# Antibody Fv design against a nuclear transport factor 2 family protein from Miniimonas

Target sequence: MIEPSGTASLHEAESAFQVAFRTGDVVALEEILHPDVRYVGPDGITVDRAADLAARRSGVLVLDEVVELDREVQVFGPVGVSRVLLHLAGSVSGQPIDATLIYTRTWQWVEGRWIVVAAHASLGAVGSQVQAA

Starting Fv, with heavy chain (HC) and light chain (LC) each numbered sequentially: VH: QVQLVQSGSEVKKPGASVTVSCKASGYTFTNHLIHWVRQAPGQGLEWIGWIYGGSRYTNYGQKFEDRVSMTRETSISTAYMELRSLRSDDTAVYYCLTKYYTDGTRSVYWGQGTLVTVSS VL: DIQMTQSPSTLSASVGDRVTITCRASQTVYGFLAWYQQKPGKAPNILIYKANRLVNGVPARFSGGGSGTEFTLTISGLQPDDFATYYCQQYYDPPWTFGQGTKVEIK

Folding the sequences together gives this model.
Amino acid sequence: MIEPSGTASLHEAESAFQVAFRTGDVVALEEILHPDVRYVGPDGITVDRAADLAARRSGVLVLDEVVELDREVQVFGPVGVSRVLLHLAGSVSGQPIDATLIYTRTWQWVEGRWIVVAAHASLGAVGSQVQAA
Amino acid sequence: QVQLVQSGSEVKKPGASVTVSCKASGYTFTNHLIHWVRQAPGQGLEWIGWIYGGSRYTNYGQKFEDRVSMTRETSISTAYMELRSLRSDDTAVYYCLTKYYTDGTRSVYWGQGTLVTVSS
Amino acid sequence: DIQMTQSPSTLSASVGDRVTITCRASQTVYGFLAWYQQKPGKAPNILIYKANRLVNGVPARFSGGGSGTEFTLTISGLQPDDFATYYCQQYYDPPWTFGQGTKVEIK
């Protein structure tokens, strides 16, 4: 029977994605990312799945630290959205990455699992908000 | 250059609280974590938790969750760690540290340490 | 919590020796492991991150190896400055835990 596409299963999918993401597990990433996925970085540049997997296979992308600061998920039937505030450290082709980013990922529930169909990252400046007194 | 400067030594009685400060300079404080680690005399290192410099997001080790509070004051680039309900086995040197990437390599900068002595 | 176990606890060696310290994790930490050196009265200094990446300025005689649950720190050609206590630390999953330490002593 069809597995429930609820918030608990989306939390599990986001967590599995982050393990694959930070360990560079291209096999897992290829299974989680839709073939036609587009990622738009904070610089506005679009990266497709092939380019992302190639960077990880080559060892050009090295992530040393991925720390989740905050997470929110929402489920709209077969569509899910995760928003994650991450601190990232590492390098790409010798260029340092040491930044805090908000990732928004759009997920689709297909045949009993969540698949990422779109992603966007922006700078995580929202951490300056004053909270309850 | 990155520097972390901690408050001075403290002597406390069991049941009291202590707050250790860590003033950062030489980097963008609000873009990095401050970690707190302690070392009891003659013992190994124990991670306590982290605070994100840009907001009040924190992560505490389960051992410390009910007794520790981490805060920061961004205008003076300072992190604070409060440990409550002190007991004799809390006697340790308390360190703050930040992790930083430059030129494709890891840099980790430690404060000088703050000795907290809990005497009965 | 991921437990980190180092061996040996104490190691006696002479200048010029090759020494190897091992670190075992209770569950996979993939490659998210660091090695630190600490001298008495001082804060630790990082040597190795991401299991095998040498921090800039650390002498090339230091090297790291392993992945998953089994890791090594190797010092090839031990120098007088290398007599210290060494710690592994996993930073895969909070709480980020340290091994109990390995003291390297002069023979």

All structures and binding outcomes described here were computed, and none was measured.

## Step 1: HC Y101V and HC R106H

With HC Y101V and HC R106H, both in CDR-H3, predicted binding was reduced relative to the starting design. HC Y101 had rested against target D64, A89, G90 and D98, whereas valine kept only the backbone hydrogen bond to D98. HC R106 had formed salt bridges with target D64 and E65, but the shorter, mostly neutral histidine just grazed D64. Either loss could have been responsible, and the pair was discarded.

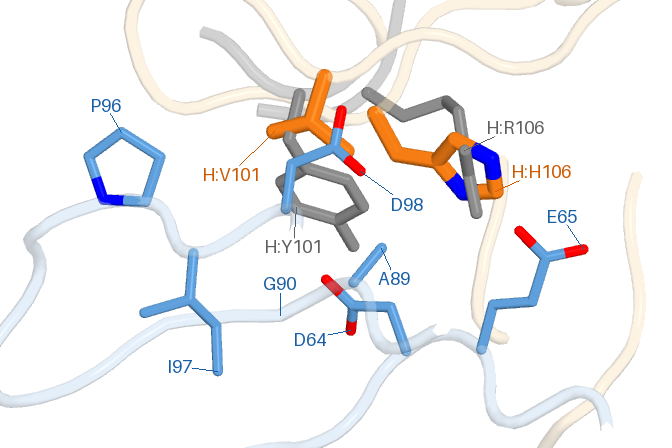
HC Y101V and HC R106H near target D64, E65, A89, G90 and D98, with old side chains in gray, new ones in orange and target residues in blue. These views use one predicted model apiece and draw its polar contacts as dashes; the text goes by what most predictions agree on, which may be fewer bonds.

## Step 2: HC G54Q, LC Y30H and LC F32L

The predicted effect of HC G54Q, LC Y30H and LC F32L was strongly negative, and the variant could not be placed reliably on the target. HC G54, in CDR-H2, had made no stable contact. In CDR-L1, LC Y30 had covered the target's helical residues V19 and T23, while LC F32 lay against target R22 and D64. Shrinking both side chains may have weakened this patch, although the edits could not be judged separately. None was kept.

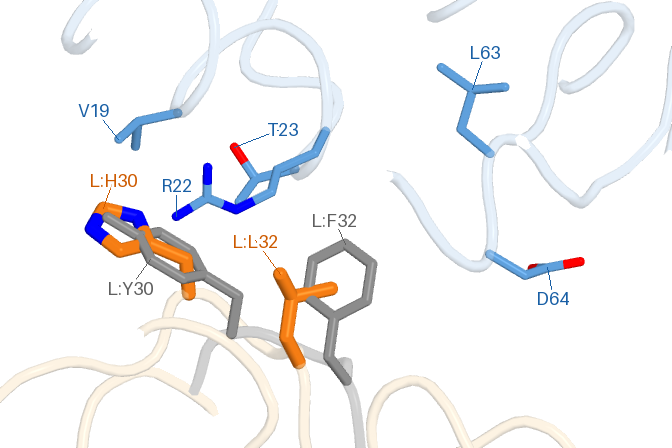
LC F32L and LC Y30H with target V19, R22, T23, L63 and D64.

## Step 3: HC L33Y, HC Y57W and LC Y30N

Combining HC L33Y, HC Y57W and LC Y30N greatly reduced predicted binding, again leaving no dependable model of the complex. HC L33, in CDR-H1, had contacted target V67. HC Y57, in CDR-H2, had lain against target L69, D70 and L85 and hydrogen-bonded to D70. Larger rings might have crowded these strand residues, or the small, polar asparagine at LC 30 might have failed to cover the helix. The starting design remained the best so far.

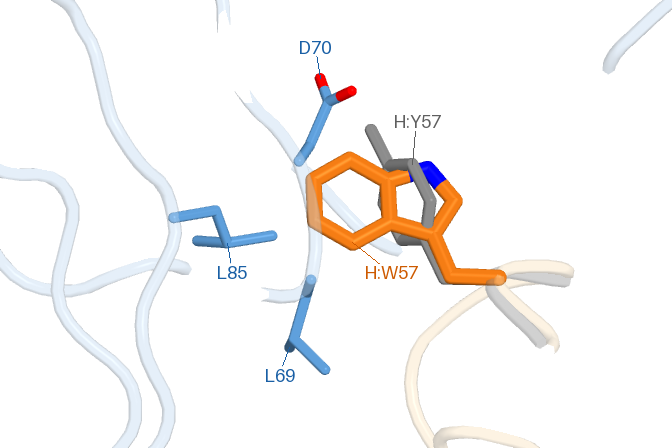
HC Y57W, overlaid on the earlier design's pose, with target L69, D70 and L85.

## Step 4: HC D103R

HC D103R left predicted binding essentially unchanged. The CDR-H3 aspartate had only brushed target P96, and arginine made similarly faint contact with P96 and the target's terminal A133. Reversing the charge probably mattered little because neither side chain formed a salt bridge with the target. The edit was not adopted.

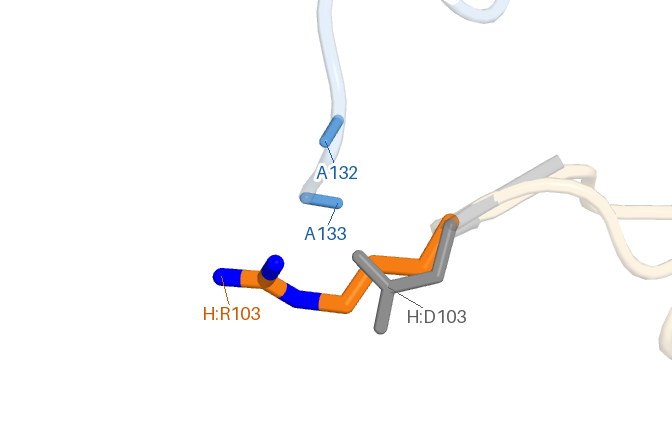
HC D103R beside target A132 and A133.

## Step 5: LC Y91R

For LC Y91R, in CDR-L3, the predicted effect was large and negative. Tyrosine had both packed against target D64 and hydrogen-bonded to it. Arginine lost these interactions and made only glancing contact with target E65, forming no salt bridge despite the nearby acids. The fit of the ring and its hydroxyl apparently counted for more than a complementary charge, and tyrosine stayed.

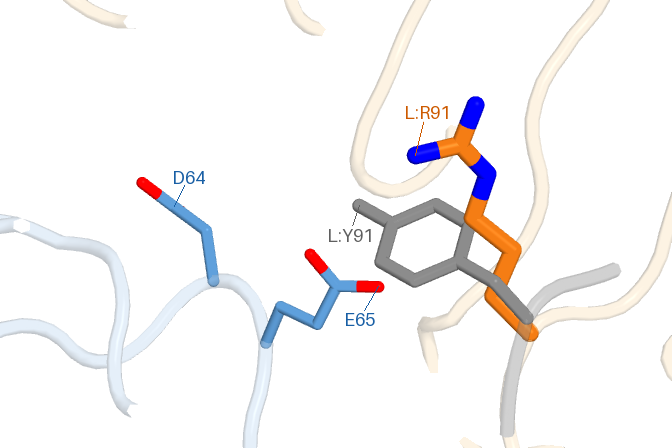
LC Y91R with target D64 and E65.

## Step 6: HC G104N

Predicted binding was about the same after HC G104N. Glycine, in CDR-H3, had sat loosely beside target G94 and P96, and asparagine added a hydrogen bond to the G94 backbone. A peripheral hydrogen bond often gains little because it replaces bonds to water, which may have applied here. The edit was set aside.

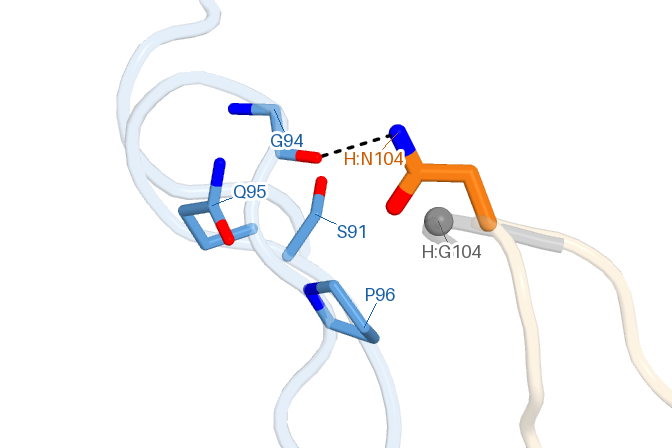
HC G104N near target S91, G94, Q95 and P96.

## Step 7: HC N31G and HC Y101R

Together, HC N31G and HC Y101R reduced predicted binding. In CDR-H1, the backbone hydrogen bond from HC N31 to target H87 gave way to marginal contacts with H87 and T100. HC R101 formed a salt bridge with target D64, lay against P96 and D98 and kept the backbone bond to D98, but it lost the tyrosine's packing on A89 and G90. The new charge pair evidently did not offset the combined changes, and neither edit was retained.

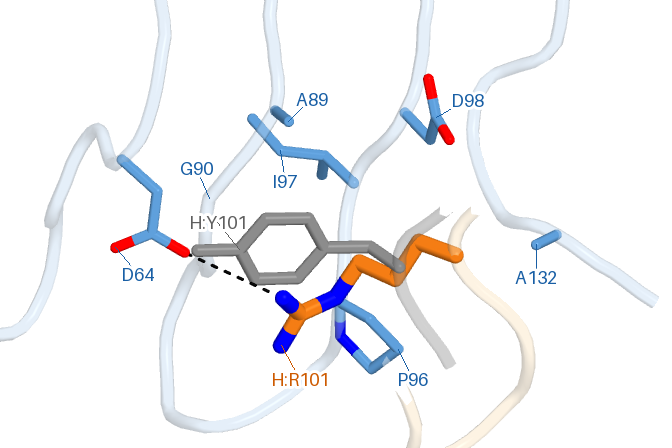
HC Y101R with target D64, A89, G90, P96 and D98.

## Step 8: LC Y30I

On its own, LC Y30I had a strongly negative predicted effect, and no trustworthy binding pose emerged. Isoleucine is hydrophobic, but its short, branched side chain presumably could not reproduce the flat ring's coverage of target V19 and T23. Losing this tyrosine could therefore have contributed to the outcomes of steps 2 and 3. The edit was rejected.

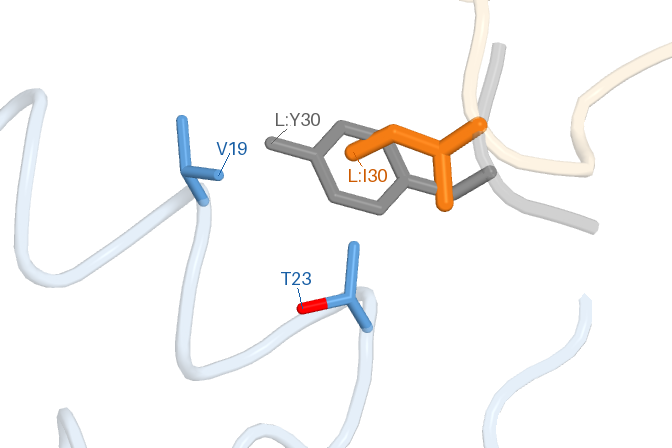
LC Y30I with target V19 and T23.

## Step 9: HC Y101R

Tested alone, HC Y101R also reduced predicted binding, so HC N31G was not needed to explain the decline in step 7. Arginine again paired with target D64 and kept the backbone bond to D98. It also packed against target G90 and D98 and hydrogen-bonded to the G90 backbone, while HC R106 gained packing on target E65. However, the tyrosine's packing on A89 and D64 was gone. Considered with the valine variant, this suggested that the shallow surface there suited a broad aromatic ring. The starting design was still the best so far.

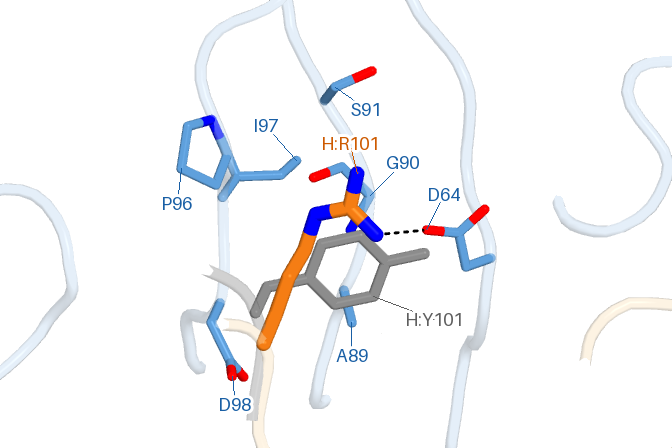
HC Y101R beside target D64, A89, G90, S91 and D98.

## Step 10: HC L33F

HC L33F improved predicted binding. Leucine had reached only target V67, whereas phenylalanine extended across V67, L69 and H87. The larger nonpolar surface seemed to outweigh the loss of both the HC N31 backbone bond to target H87 and the HC Y52 packing on target T100. Tyrosine at HC 33 had appeared in step 3, but the accompanying edits obscured its own effect. The phenylalanine variant became the best design so far.

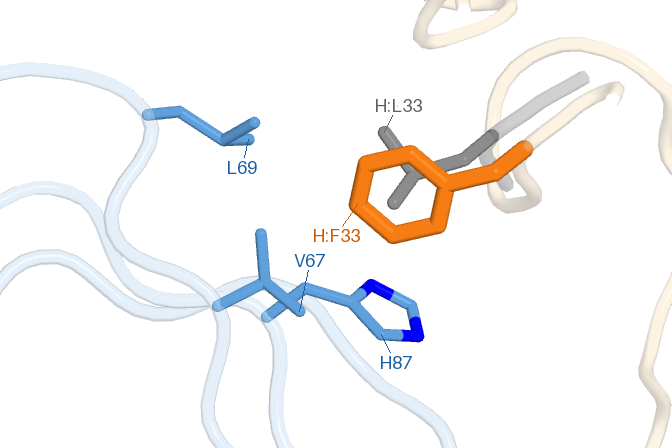
HC L33F with target V67, L69 and H87.

## Step 11: HC S55G and LC Y92F

Adding HC S55G and LC Y92F had a positive predicted effect. HC 55, in CDR-H2, had no stable target contact before or after. In CDR-L3, LC F92 kept the tyrosine's packing and backbone hydrogen bond with target R22 and also reached V19, a nonpolar neighbor suited to a ring without a hydroxyl.

Contacts with target D64 shifted as well. LC R53 gained a salt bridge to it, while the HC R106 salt bridge, LC F32 packing and LC Y91 hydrogen bond to that residue were lost. Better helix coverage was a plausible reason for the gain, but an effect of glycine on loop shape could not be excluded. Both edits were carried forward.

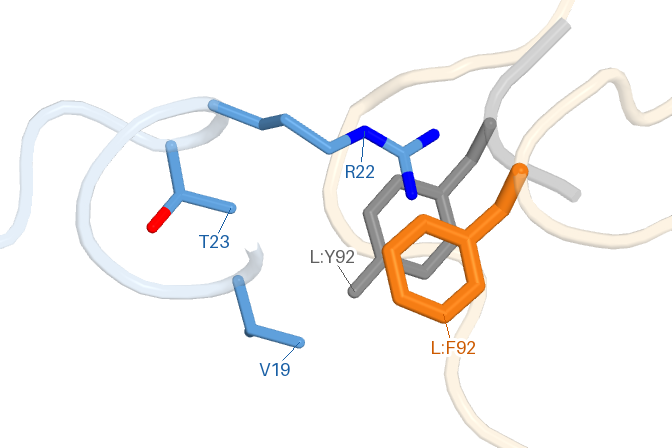
LC Y92F with target V19, R22 and T23.

## Step 12: HC N31G, HC Y57P and HC R106T

With HC N31G, HC Y57P and HC R106T, predicted binding was sharply reduced, and the position of the Fv became uncertain. In the best design so far, HC N31 hydrogen-bonded to the target D98 backbone, HC Y57 covered target L69, D70 and L85, and HC R106 formed salt bridges with target E65 and D98. The edits removed an amide, a ring and a positive charge at once, and proline may also have distorted CDR-H2. No single cause could be assigned, and the set was dropped.

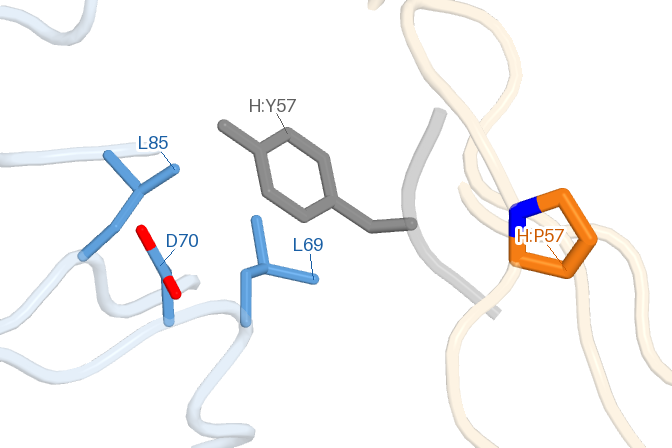
HC Y57P, superimposed on the earlier design's pose, with target L69, D70 and L85.

## Step 13: HC T28Q, HC Y100H and LC W96Y

Predicted binding was improved by the combination of HC T28Q, HC Y100H and LC W96Y. In CDR-H1, HC 28 exchanged packing on target Q129 for a light touch on V126. In CDR-H3, HC 100 only skimmed target D98 with either side chain. In CDR-L3, LC 96 went from packing on target V67 to faint contacts with E65 and V67.

These direct contacts did not explain the gain. Elsewhere, the HC R106 salt bridge and LC Y91 hydrogen bond to target D64 returned as the LC R53 salt bridge disappeared, so the smaller rings may have let neighboring residues settle differently. The edits were kept as a group, giving a new best design so far.

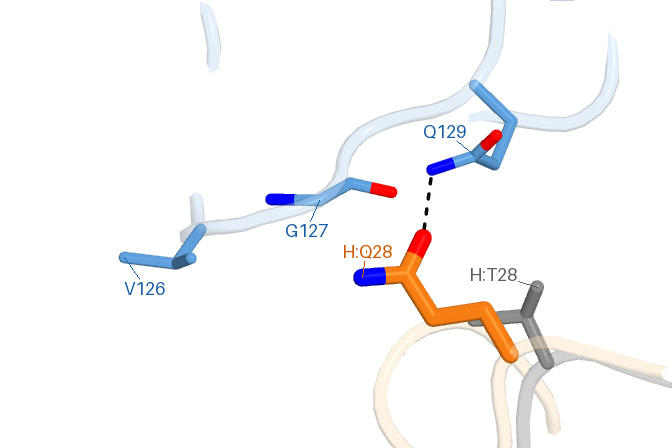
HC T28Q near target V126, G127 and Q129.

## Step 14: HC R106H, LC Y30T and LC Y91S

The predicted effect of HC R106H, LC Y30T and LC Y91S was negative. HC H106 had no stable target contact in place of the salt bridges to D64 and E65. LC T30 still met target T23 but no longer V19. LC S91 lost the hydrogen bond to target D64 and the packing on D64 and E65, and merely grazed R22.

The HC K99 salt bridge to target E65 also disappeared, along with packing of HC Y101 on target G90 and of LC Y49 on target D64. New salt bridges from LC K50 and LC R53 to target D64, and HC Y101 packing on target E65, apparently did not compensate. The variant was not kept.

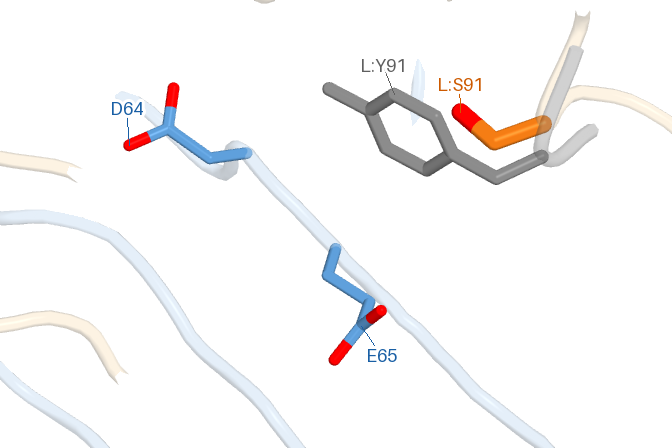
LC Y91S with target D64 and E65.

## Final design

The best design overall came from step 13 and carried HC T28Q, HC L33F, HC S55G, HC Y100H, LC Y92F and LC W96Y. Its predicted binding was greatly improved over the start, and its interface was modelled with confidence.

Final sequence: VH: QVQLVQSGSEVKKPGASVTVSCKASGYQFTNHFIHWVRQAPGQGLEWIGWIYGGGRYTNYGQKFEDRVSMTRETSISTAYMELRSLRSDDTAVYYCLTKHYTDGTRSVYWGQGTLVTVSS VL: DIQMTQSPSTLSASVGDRVTITCRASQTVYGFLAWYQQKPGKAPNILIYKANRLVNGVPARFSGGGSGTEFTLTISGLQPDDFATYYCQQYFDPPYTFGQGTKVEIK

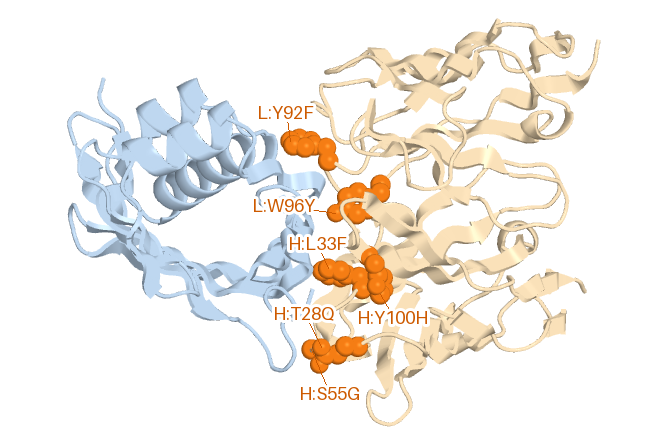
The final complex, with the target in pale blue, the binder in pale orange and side chains that differ from the start as orange spheres.

## What the predictions favored

The predictions favored broad aromatic side chains across the target's strands and helix. HC F33, W50, Y52 and Y57 covered the strand patch of target V67, L69, L85 and H87, where HC L33F was the only edit shown to help by itself. HC Y101 lay over target A89, G90 and D98. LC Y30, F32 and F92 covered the helix at target V19, R22 and T23.

Target D64 and E65 were met by a mixture of charge and rings: salt bridges from HC K99 and HC R106, packing from LC Y49, and packing with a hydrogen bond from LC Y91. Every variant lacking HC R106 fared worse, although each also carried other edits.

The changes to avoid were replacements of the tyrosines at LC 30, LC 91 and HC 101. Arginine was a poor substitute at the latter two despite the acidic surroundings, and hydrophobicity alone did not suffice at LC 30. A new charge at HC 103 or an extra hydrogen bond at HC 104, both on the rim of the interface, brought no clear predicted benefit.